User: Which surface of the target does this minibinder cover? The target is the chromosome partition protein Smc from Pseudovibrio, possibly just one domain of it.

Target sequence: MEKKHKLPAKDVTKYGKLMSDKAGIEKTYMALVEGEPKLLKINSDIDKAEKALKTLSKAQNEYIKAHDLVAKISKGMKDLEDGAGGDKKKLWGHEKYQKLRQHLDAAKTSYDAAEKKITQVAALEKQVAQFQEHYQKERDKIAKSYGVTLTTDTKSLVVLMGKTAEMSMVIG

Starting binder sequence: MRYEVTFRLFRRGERYIGLGRVRNLDDPSEPESFLRIEIPAKDVPTLPALFEAVKSVVLRNIDRIVDGRYERFRL

In silico complex, binder last:
Amino acid sequence: MEKKHKLPAKDVTKYGKLMSDKAGIEKTYMALVEGEPKLLKINSDIDKAEKALKTLSKAQNEYIKAHDLVAKISKGMKDLEDGAGGDKKKLWGHEKYQKLRQHLDAAKTSYDAAEKKITQVAALEKQVAQFQEHYQKERDKIAKSYGVTLTTDTKSLVVLMGKTAEMSMVIG
Amino acid sequence: MRYEVTFRLFRRGERYIGLGRVRNLDDPSEPESFLRIEIPAKDVPTLPALFEAVKSVVLRNIDRIVDGRYERFRL
């Protein structure tokens, strides 16, 4: 079984001093497994996704601020609407109300941009989890082809997902 | 009238923050309303418990929410 895999000639001297016990040999073979081009590619994809997540590290705070801003402006407009008894004709000439309308448009644009960033974070977190799962499966497959059995698979992958959740409901 | 309420929920320290948007599905010209709900994380140890707590706040306060433009609840 172990002899179905041969180390490249260039690596023979690296392994010519293989350790005398089984654990050392298995560790050496796992280093070769993790050096396989397919696994290196998946790790590169994970690294890219994690770096993209770092560039969006402020996305949650930006979203919270953008939501509060839009909500506060909208509330200020409602207060003026209520004060005018709902007469929107009276509000057309109201300088403060018209300024709030203009600020609302700008705030909604910022809110939409923050929403896109939060959606990107969620998608990237999902991609990282999917890449990590794919890596695990390919690592096990390649290790098996080298005759290495993972007797303890206790690697705990840190999942960065779960700080953001969505829900919706319809009432009425 | 049918209203759609959507939330994004975040963990911030010892509390969850829910930021909600309210749209009138039968009258799209009605301005959106906004919600903020804060819940101690110790009171909602699982995601389903968090969802039920948010849902409960919305349903208990639905008249206030649909009549207001921005409502805040701190549990």
């Amino acid at each position: 079984m172990e002899k179905k895999h041969k180390l490249p000639a260039k690596d023979v001297t690296k392994y010519g001093k293989l350790m005398s016990d089984k654990a050392g040999i298995e560790k050496t073979y796992m280093a070769l497994v993790e050096g396989e081009p397919k696994l290196l590619k998946i790790n590169s994809d994970i690294d890219k996704a994690e770096k993209a997540l770092k560039t969006l590290s402020k996305a949650q705070n930006e979203y919270i601020k953008a939501h509060d801003l839009v909500a506060k402006i909208s509330k200020g407009m409602k207060d003026l609407e209520d004060g005018a008894g709902g007469d929107k004709k009276k509000l057309w000439g109201h300088e403060k109300y018209q300024k709030l309308r203009q600020h609302l448009d700008a705030a909604k644009t910022s809110y939409d941009a923050a929403e896109k960033k939060i959606t990107q974070v969620a998608a990237l977190e999902k991609q990282v989890a999917q890449f990590q799962e794919h890596y695990q499966k390919e690592r096990d497959k390649i290790a098996k082809s080298y005759g290495v059995t993972l007797t303890t698979d206790t690697k705990s992958l840190v999942v960065l997902m779960g700080k953001t959740a969505e829900m919706s409901m319809v009432i009425g | 009238m049918r209203y759609e309420v959507t939330f994004r929920l975040f963990r911030r320290g010892e509390r969850y923050i829910g930021l909600g948007r309210v749209r009138n599905l039968d009258d799209p010209s009605e301005p959106e309303s906004f919600l903020r709900i804060e819940i101690p994380a110790k009171d909602v140890p699982t995601l389903p418990a968090l969802f039920e707590a948010v849902k409960s706040v919305v349903l208990r306060n639905i008249d206030r929410i649909v009549d207001g433009r921005y409502e805040r609840f701190r549990l």

Advisor: It covers an exposed strand and the helices beside it. The binder's first strand pairs, backbone to backbone, with target A165, M167, M169 and I171, and the binder's helix lies over the same stretch. Its sheet rests against a target helix carrying Y63, I64 and H67, and reaches another bearing Y111, E115 and I118. All structures and binding effects here come from computation, with nothing measured. Each variant is compared with the working design, the best one so far.

User: What does R21L+K55L do?

Advisor: The calculation strongly disfavors it. Originally, binder R21 lies against target Y111, and K55, on the binder's helix, against target M169. The variant has no reliable pose, so its contacts cannot be read. Both mutations replace a long, charged side chain with a shorter, greasy one, and either could be responsible.

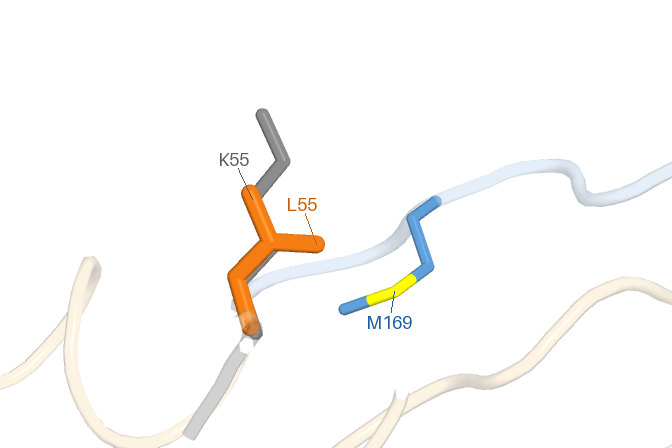
K55L beside target M169, with the variant laid onto the earlier design's pose, the old side chain gray, the new one orange and target residues blue. Dashes in these pictures mark polar contacts in a single prediction; the discussion ignores those that don't recur across predictions.

User: And R2A+F34I?

Advisor: Binding is predicted to be badly impaired, again without a trustworthy pose. Binder R2 only grazes the end of the target chain, whereas F34, on the third strand, covers target H67, V70, A71 and S74. Losing that broad ring is the likelier cause, though the mutations are not separated.

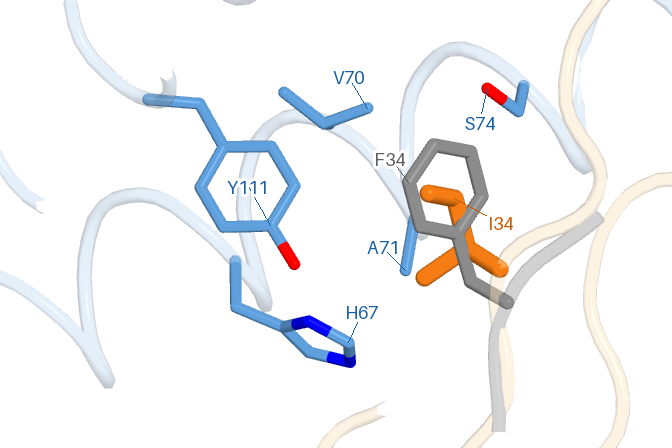
F34I with target H67, V70, A71, S74 and Y111.

User: What about L9I, in the first strand?

Advisor: Predicted binding is essentially unchanged. Isoleucine keeps leucine's backbone hydrogen bond to target A165 and its packing against A165 and M167, so either shape seems to fit. The starting binder remains the working design.

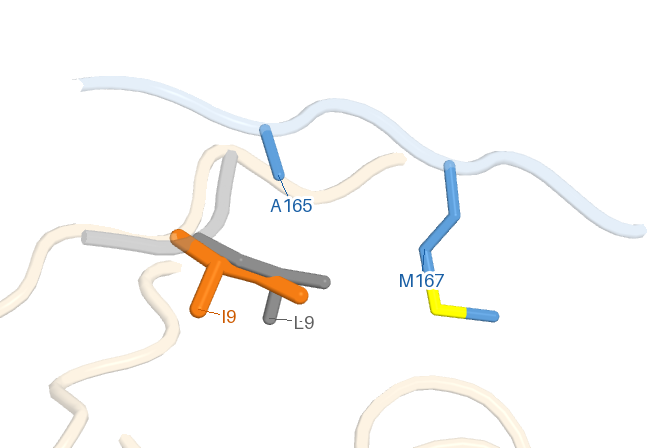
L9I with target A165 and M167.

User: How does L19E+Y70F fare?

Advisor: It is heavily disfavored by the calculation, and no dependable pose emerges. Binder L19, on the second strand, had nestled against target Y63, I64 and H67, where burying a charge would plausibly be costly. But binder Y70, which rests on target A71 and K72, also loses the hydroxyl that can bond to target D68, so the blame is uncertain.

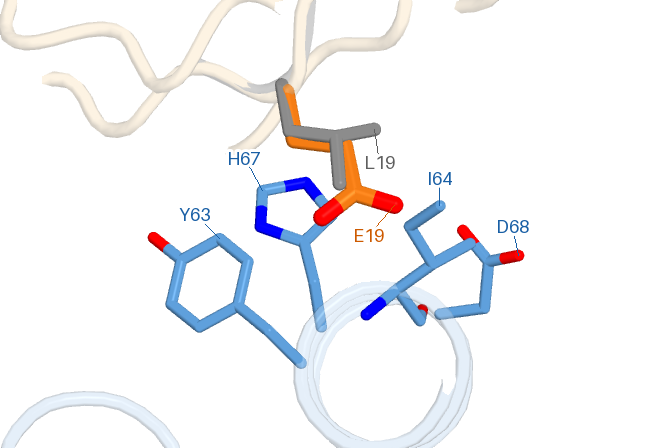
L19E, laid onto the earlier design's pose, with target Y63, I64, H67 and D68.

User: What happens with F7V+L59R?

Advisor: This pair is predicted to improve binding and becomes the working design. Binder V7 keeps the backbone bond to target M167 but gives up the ring's packing, while binder K55 now reaches M167. On the binder's helix, R59 only brushes target M169 and I171, where leucine had packed on I171. Valine suits a strand and may let the helix settle differently, but the contacts do not clearly explain the gain or assign it to either mutation.

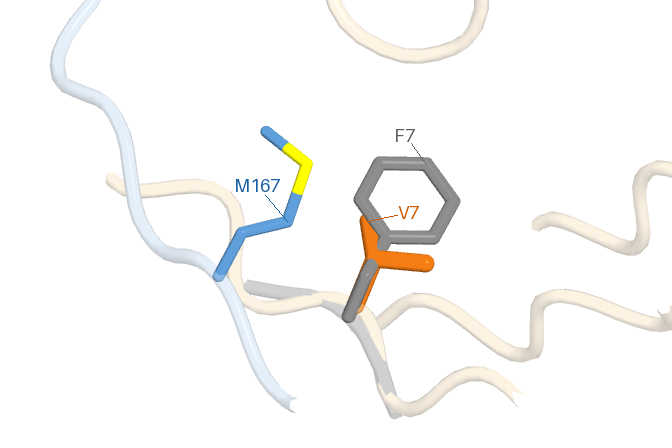
F7V with target M167.

User: And Y70I, on the binder's fourth strand?

Advisor: The calculation disfavors it by a wide margin. In the working design the tyrosine lies on target A71 and K75, and isoleucine does the same. Elsewhere, binder R8 slips off target I118 and other contacts form, but none of this accounts for so large a drop.

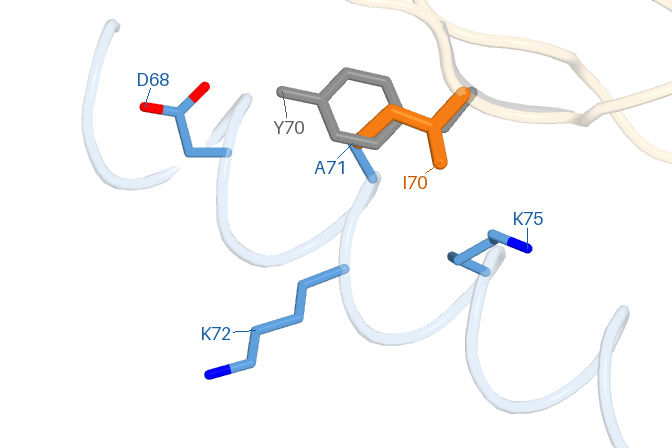
Y70I with target D68, A71, K72 and K75.

User: What does K55Y do?

Advisor: It is predicted to impair binding. The binder's lysine spans target M167 and M169, whereas tyrosine touches only M169. A flexible chain probably follows the two methionines better than a rigid ring can.

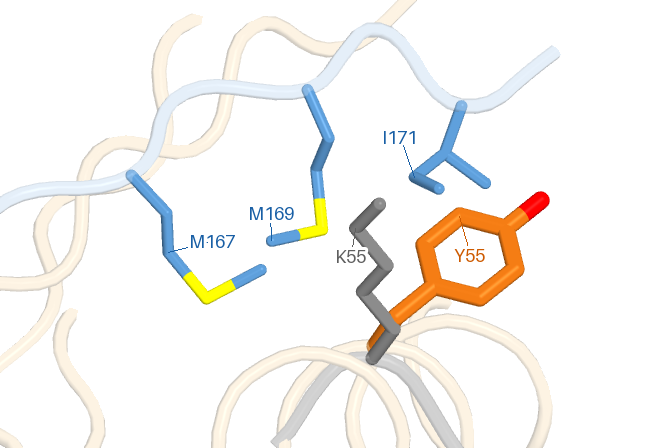
K55Y with target M167, M169 and I171.

User: What about E4L+L35T?

Advisor: A large impairment of binding is predicted. Binder position 4 skims the target strand and position 35 skims target H67, both before and after. The clearer changes lie elsewhere: binder F34 moves from target S74 toward Y111, and binder R69 leaves K78 and trades its salt bridge with E81 for one with D82. The binder may be sitting differently, though which mutation would cause that is unclear.

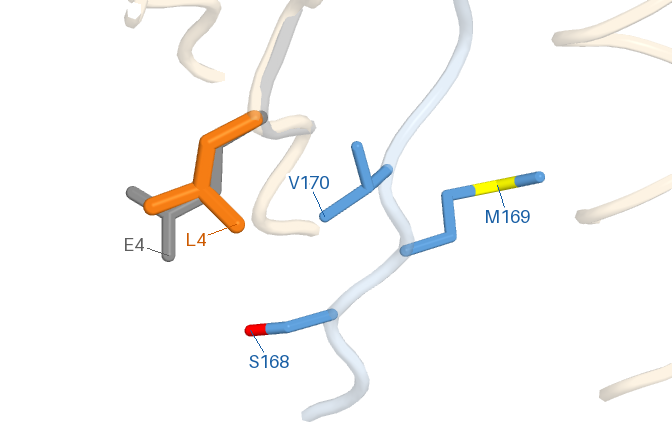
E4L with target S168, M169 and V170.

User: How does R8H+Y70V compare?

Advisor: It is favored by the calculation, and both mutations enter the working design. In the first strand, binder R8 had salt bridges to target E115 and E166 and a hydrogen bond to T119. Histidine gives those up, but hydrogen-bonds to E115 and packs among Y63, E115, I118 and E166. Binder V70 keeps the tyrosine's contacts with target A71 and K75, and salt bridges appear from binder R21 to target D112 and binder E32 to target K108. A compact ring may suit the site around position 8, but neither mutation can be credited alone.

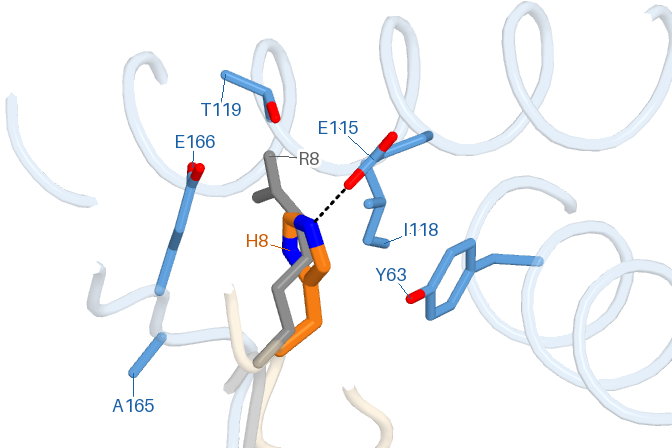
R8H with target Y63, E115, I118, T119, A165 and E166.

User: What if that position changes again, with H8F?

Advisor: Predicted binding improves, so F8 is carried forward. Phenylalanine loses the hydrogen bond to target E115, but keeps the histidine's packing partners and adds T119 and T164. Despite the glutamates, this site seems to reward nonpolar filling between the target's helices and strand more than polar bonding.

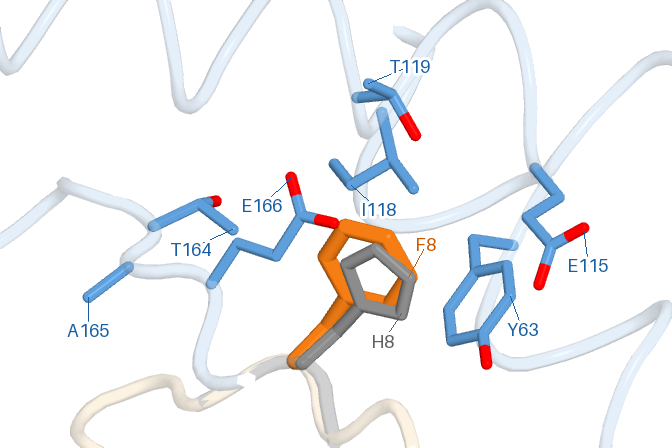
H8F with target Y63, E115, I118, T119, T164, A165 and E166.

User: And E4Q+Y16L?

Advisor: The calculation is about neutral, and the working design stays. Binder position 4 still just grazes target M169. On the second strand, Y16 had packed on target V159 and L160 and bonded to the V159 backbone, while leucine retains only L160. Binder R11 picks up a bond to that backbone, which may compensate.

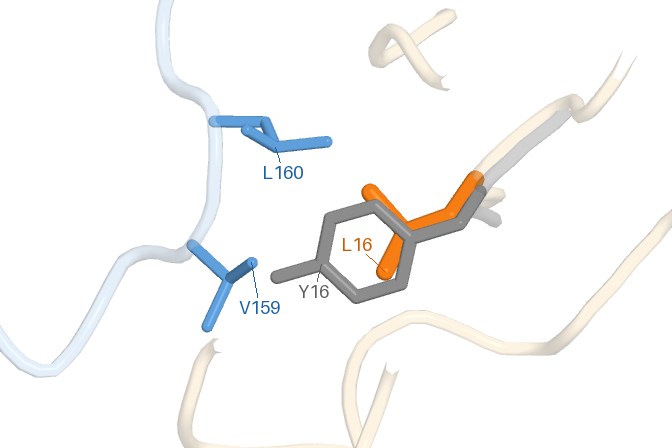
Y16L with target V159 and L160.

User: What about E4Q+L19W?

Advisor: That combination is predicted to impair binding severely. Binder Q4 remains marginal. W19 keeps leucine's contacts with target Y63, I64 and H67 and adds a hydrogen bond to D68, yet binder F34 loses target Y111 and binder L47 loses target L160. The bulky ring may prop the surfaces apart, although it is not tested alone.

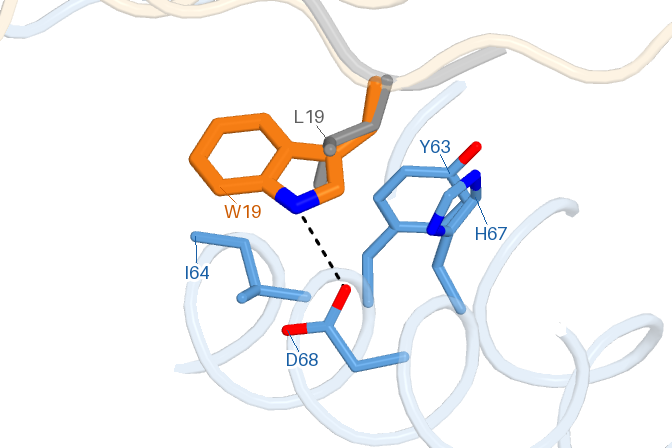
L19W with target Y63, I64, H67 and D68.

User: How does T6H+F34M do?

Advisor: The calculation disfavors it. Binder H6 adds a hydrogen bond to target E166, which threonine only packed against. M34 keeps target H67, V70 and Y111 and exchanges S74 for A71. Meanwhile binder F10 loses target I64, and the salt bridges to target D112 and K108 disappear. Methionine may brace this region less well than a flat ring, but H6 could also contribute.

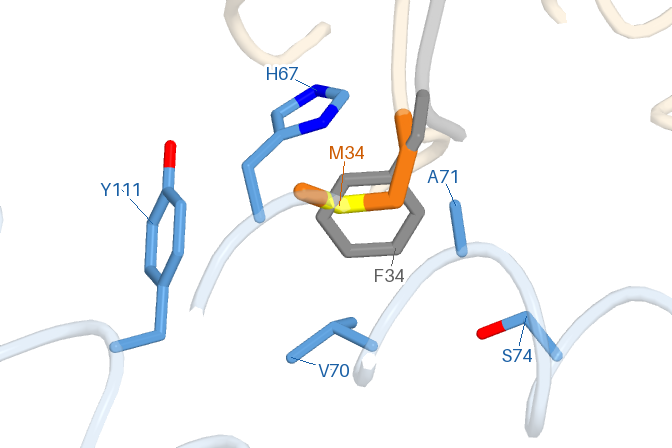
F34M with target H67, V70, A71, S74 and Y111.

User: And F10T, in the first strand?

Advisor: Predicted binding is greatly impaired. The binder's phenylalanine covers target Q60 and I64, whereas threonine reaches only Q60, and binder R12 loses its hydrogen bond to Q60. A small polar side chain probably leaves the greasy I64 surface poorly covered.

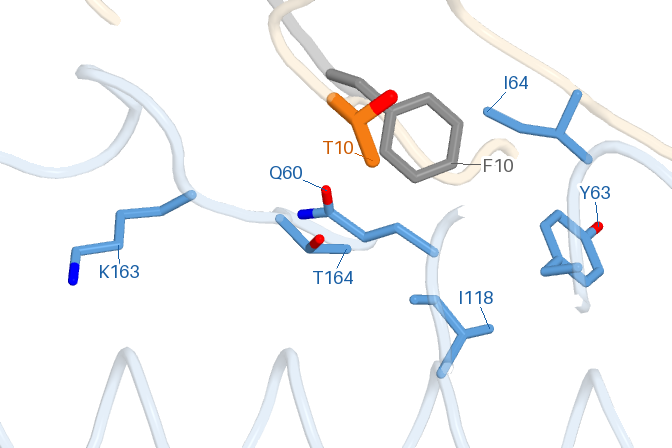
F10T with target Q60, Y63, I64, I118, K163 and T164.

User: What does E4Q+L19V give?

Advisor: It is disfavored by the calculation. Binder Q4 hardly engages the target, and V19 holds target Y63 and H67 but falls short of I64. Binder V70 also loses target S74, and a new salt bridge from binder R36 to target D68 apparently does not make up the difference.

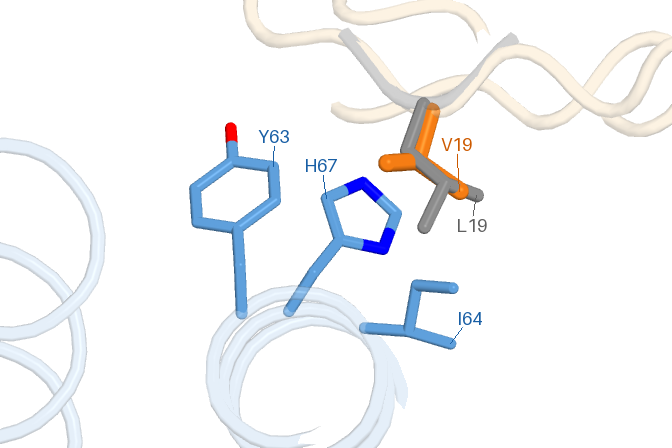
L19V with target Y63, I64 and H67.

User: What about P31G, in a binder loop?

Advisor: It makes no appreciable difference to predicted binding. Proline only brushes target K88, and glycine has no lasting contact. Binder R21 loses its salt bridge to target D112, suggesting that neither interaction is crucial. The working design keeps proline.

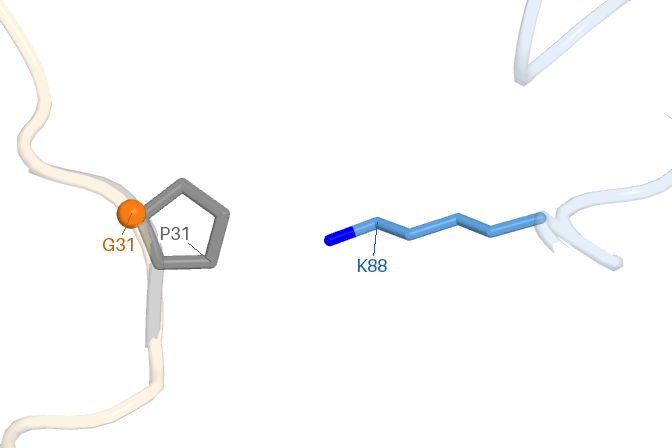
P31G near target K88.

User: And L19V by itself?

Advisor: It is predicted to impair binding. Valine again keeps target Y63 and H67 and loses I64, with the same shifts at binder R36 and V70. L19V is therefore enough to produce a loss without E4Q, probably because valine lacks leucine's reach.

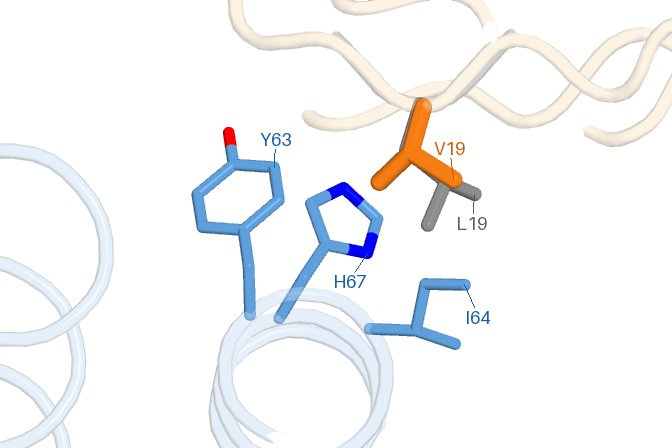
L19V alone, with target Y63, I64 and H67.

User: Which design comes out best overall?

Advisor: The one carrying F7V+R8F+L59R+Y70V relative to the start. It is predicted to improve binding greatly, and its modelled interface is confident.

Final binder sequence: MRYEVTVFLFRRGERYIGLGRVRNLDDPSEPESFLRIEIPAKDVPTLPALFEAVKSVVRRNIDRIVDGRVERFRL

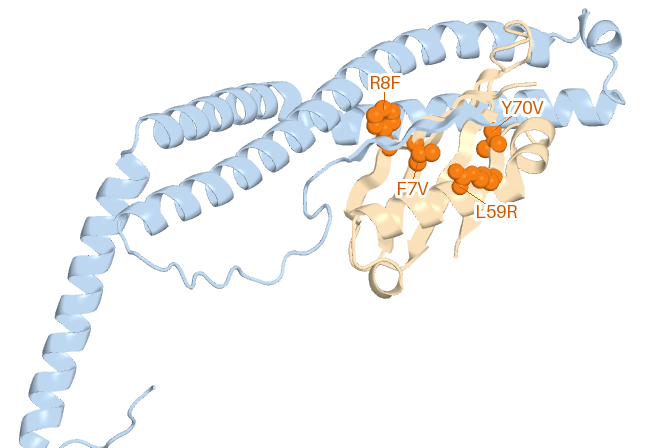
The whole final complex, with the target pale blue, the binder pale orange and side chains that differ from the start as orange spheres.

User: So what does this target want from a binder?

Advisor: The predictions favor a strand whose positions 3, 5, 7 and 9 pair with the backbone of target I171, M169, M167 and A165. Valine serves at binder position 7, leucine or isoleucine at 9, and flexible K55 does better than tyrosine over the methionines.

Against the target's helices, they favor well-fitted nonpolar side chains: binder F8 between Y63 and I118, F10 over Q60 and I64, and L19 against Y63, I64 and H67. Phenylalanine also looks preferable at binder position 34, over target H67 and V70, though it is only changed in pairs. Binder position 70 is harder to read, with valine accepted alongside R8H but isoleucine strongly disfavored alone.

The calculations argue against shrinking binder position 10 or 19 and, less certainly, against charge or extra bulk at 19. Added hydrogen bonds and salt bridges do not reliably help, so the predictions favor preserving close packing, especially over target I64, ahead of gaining polar contacts.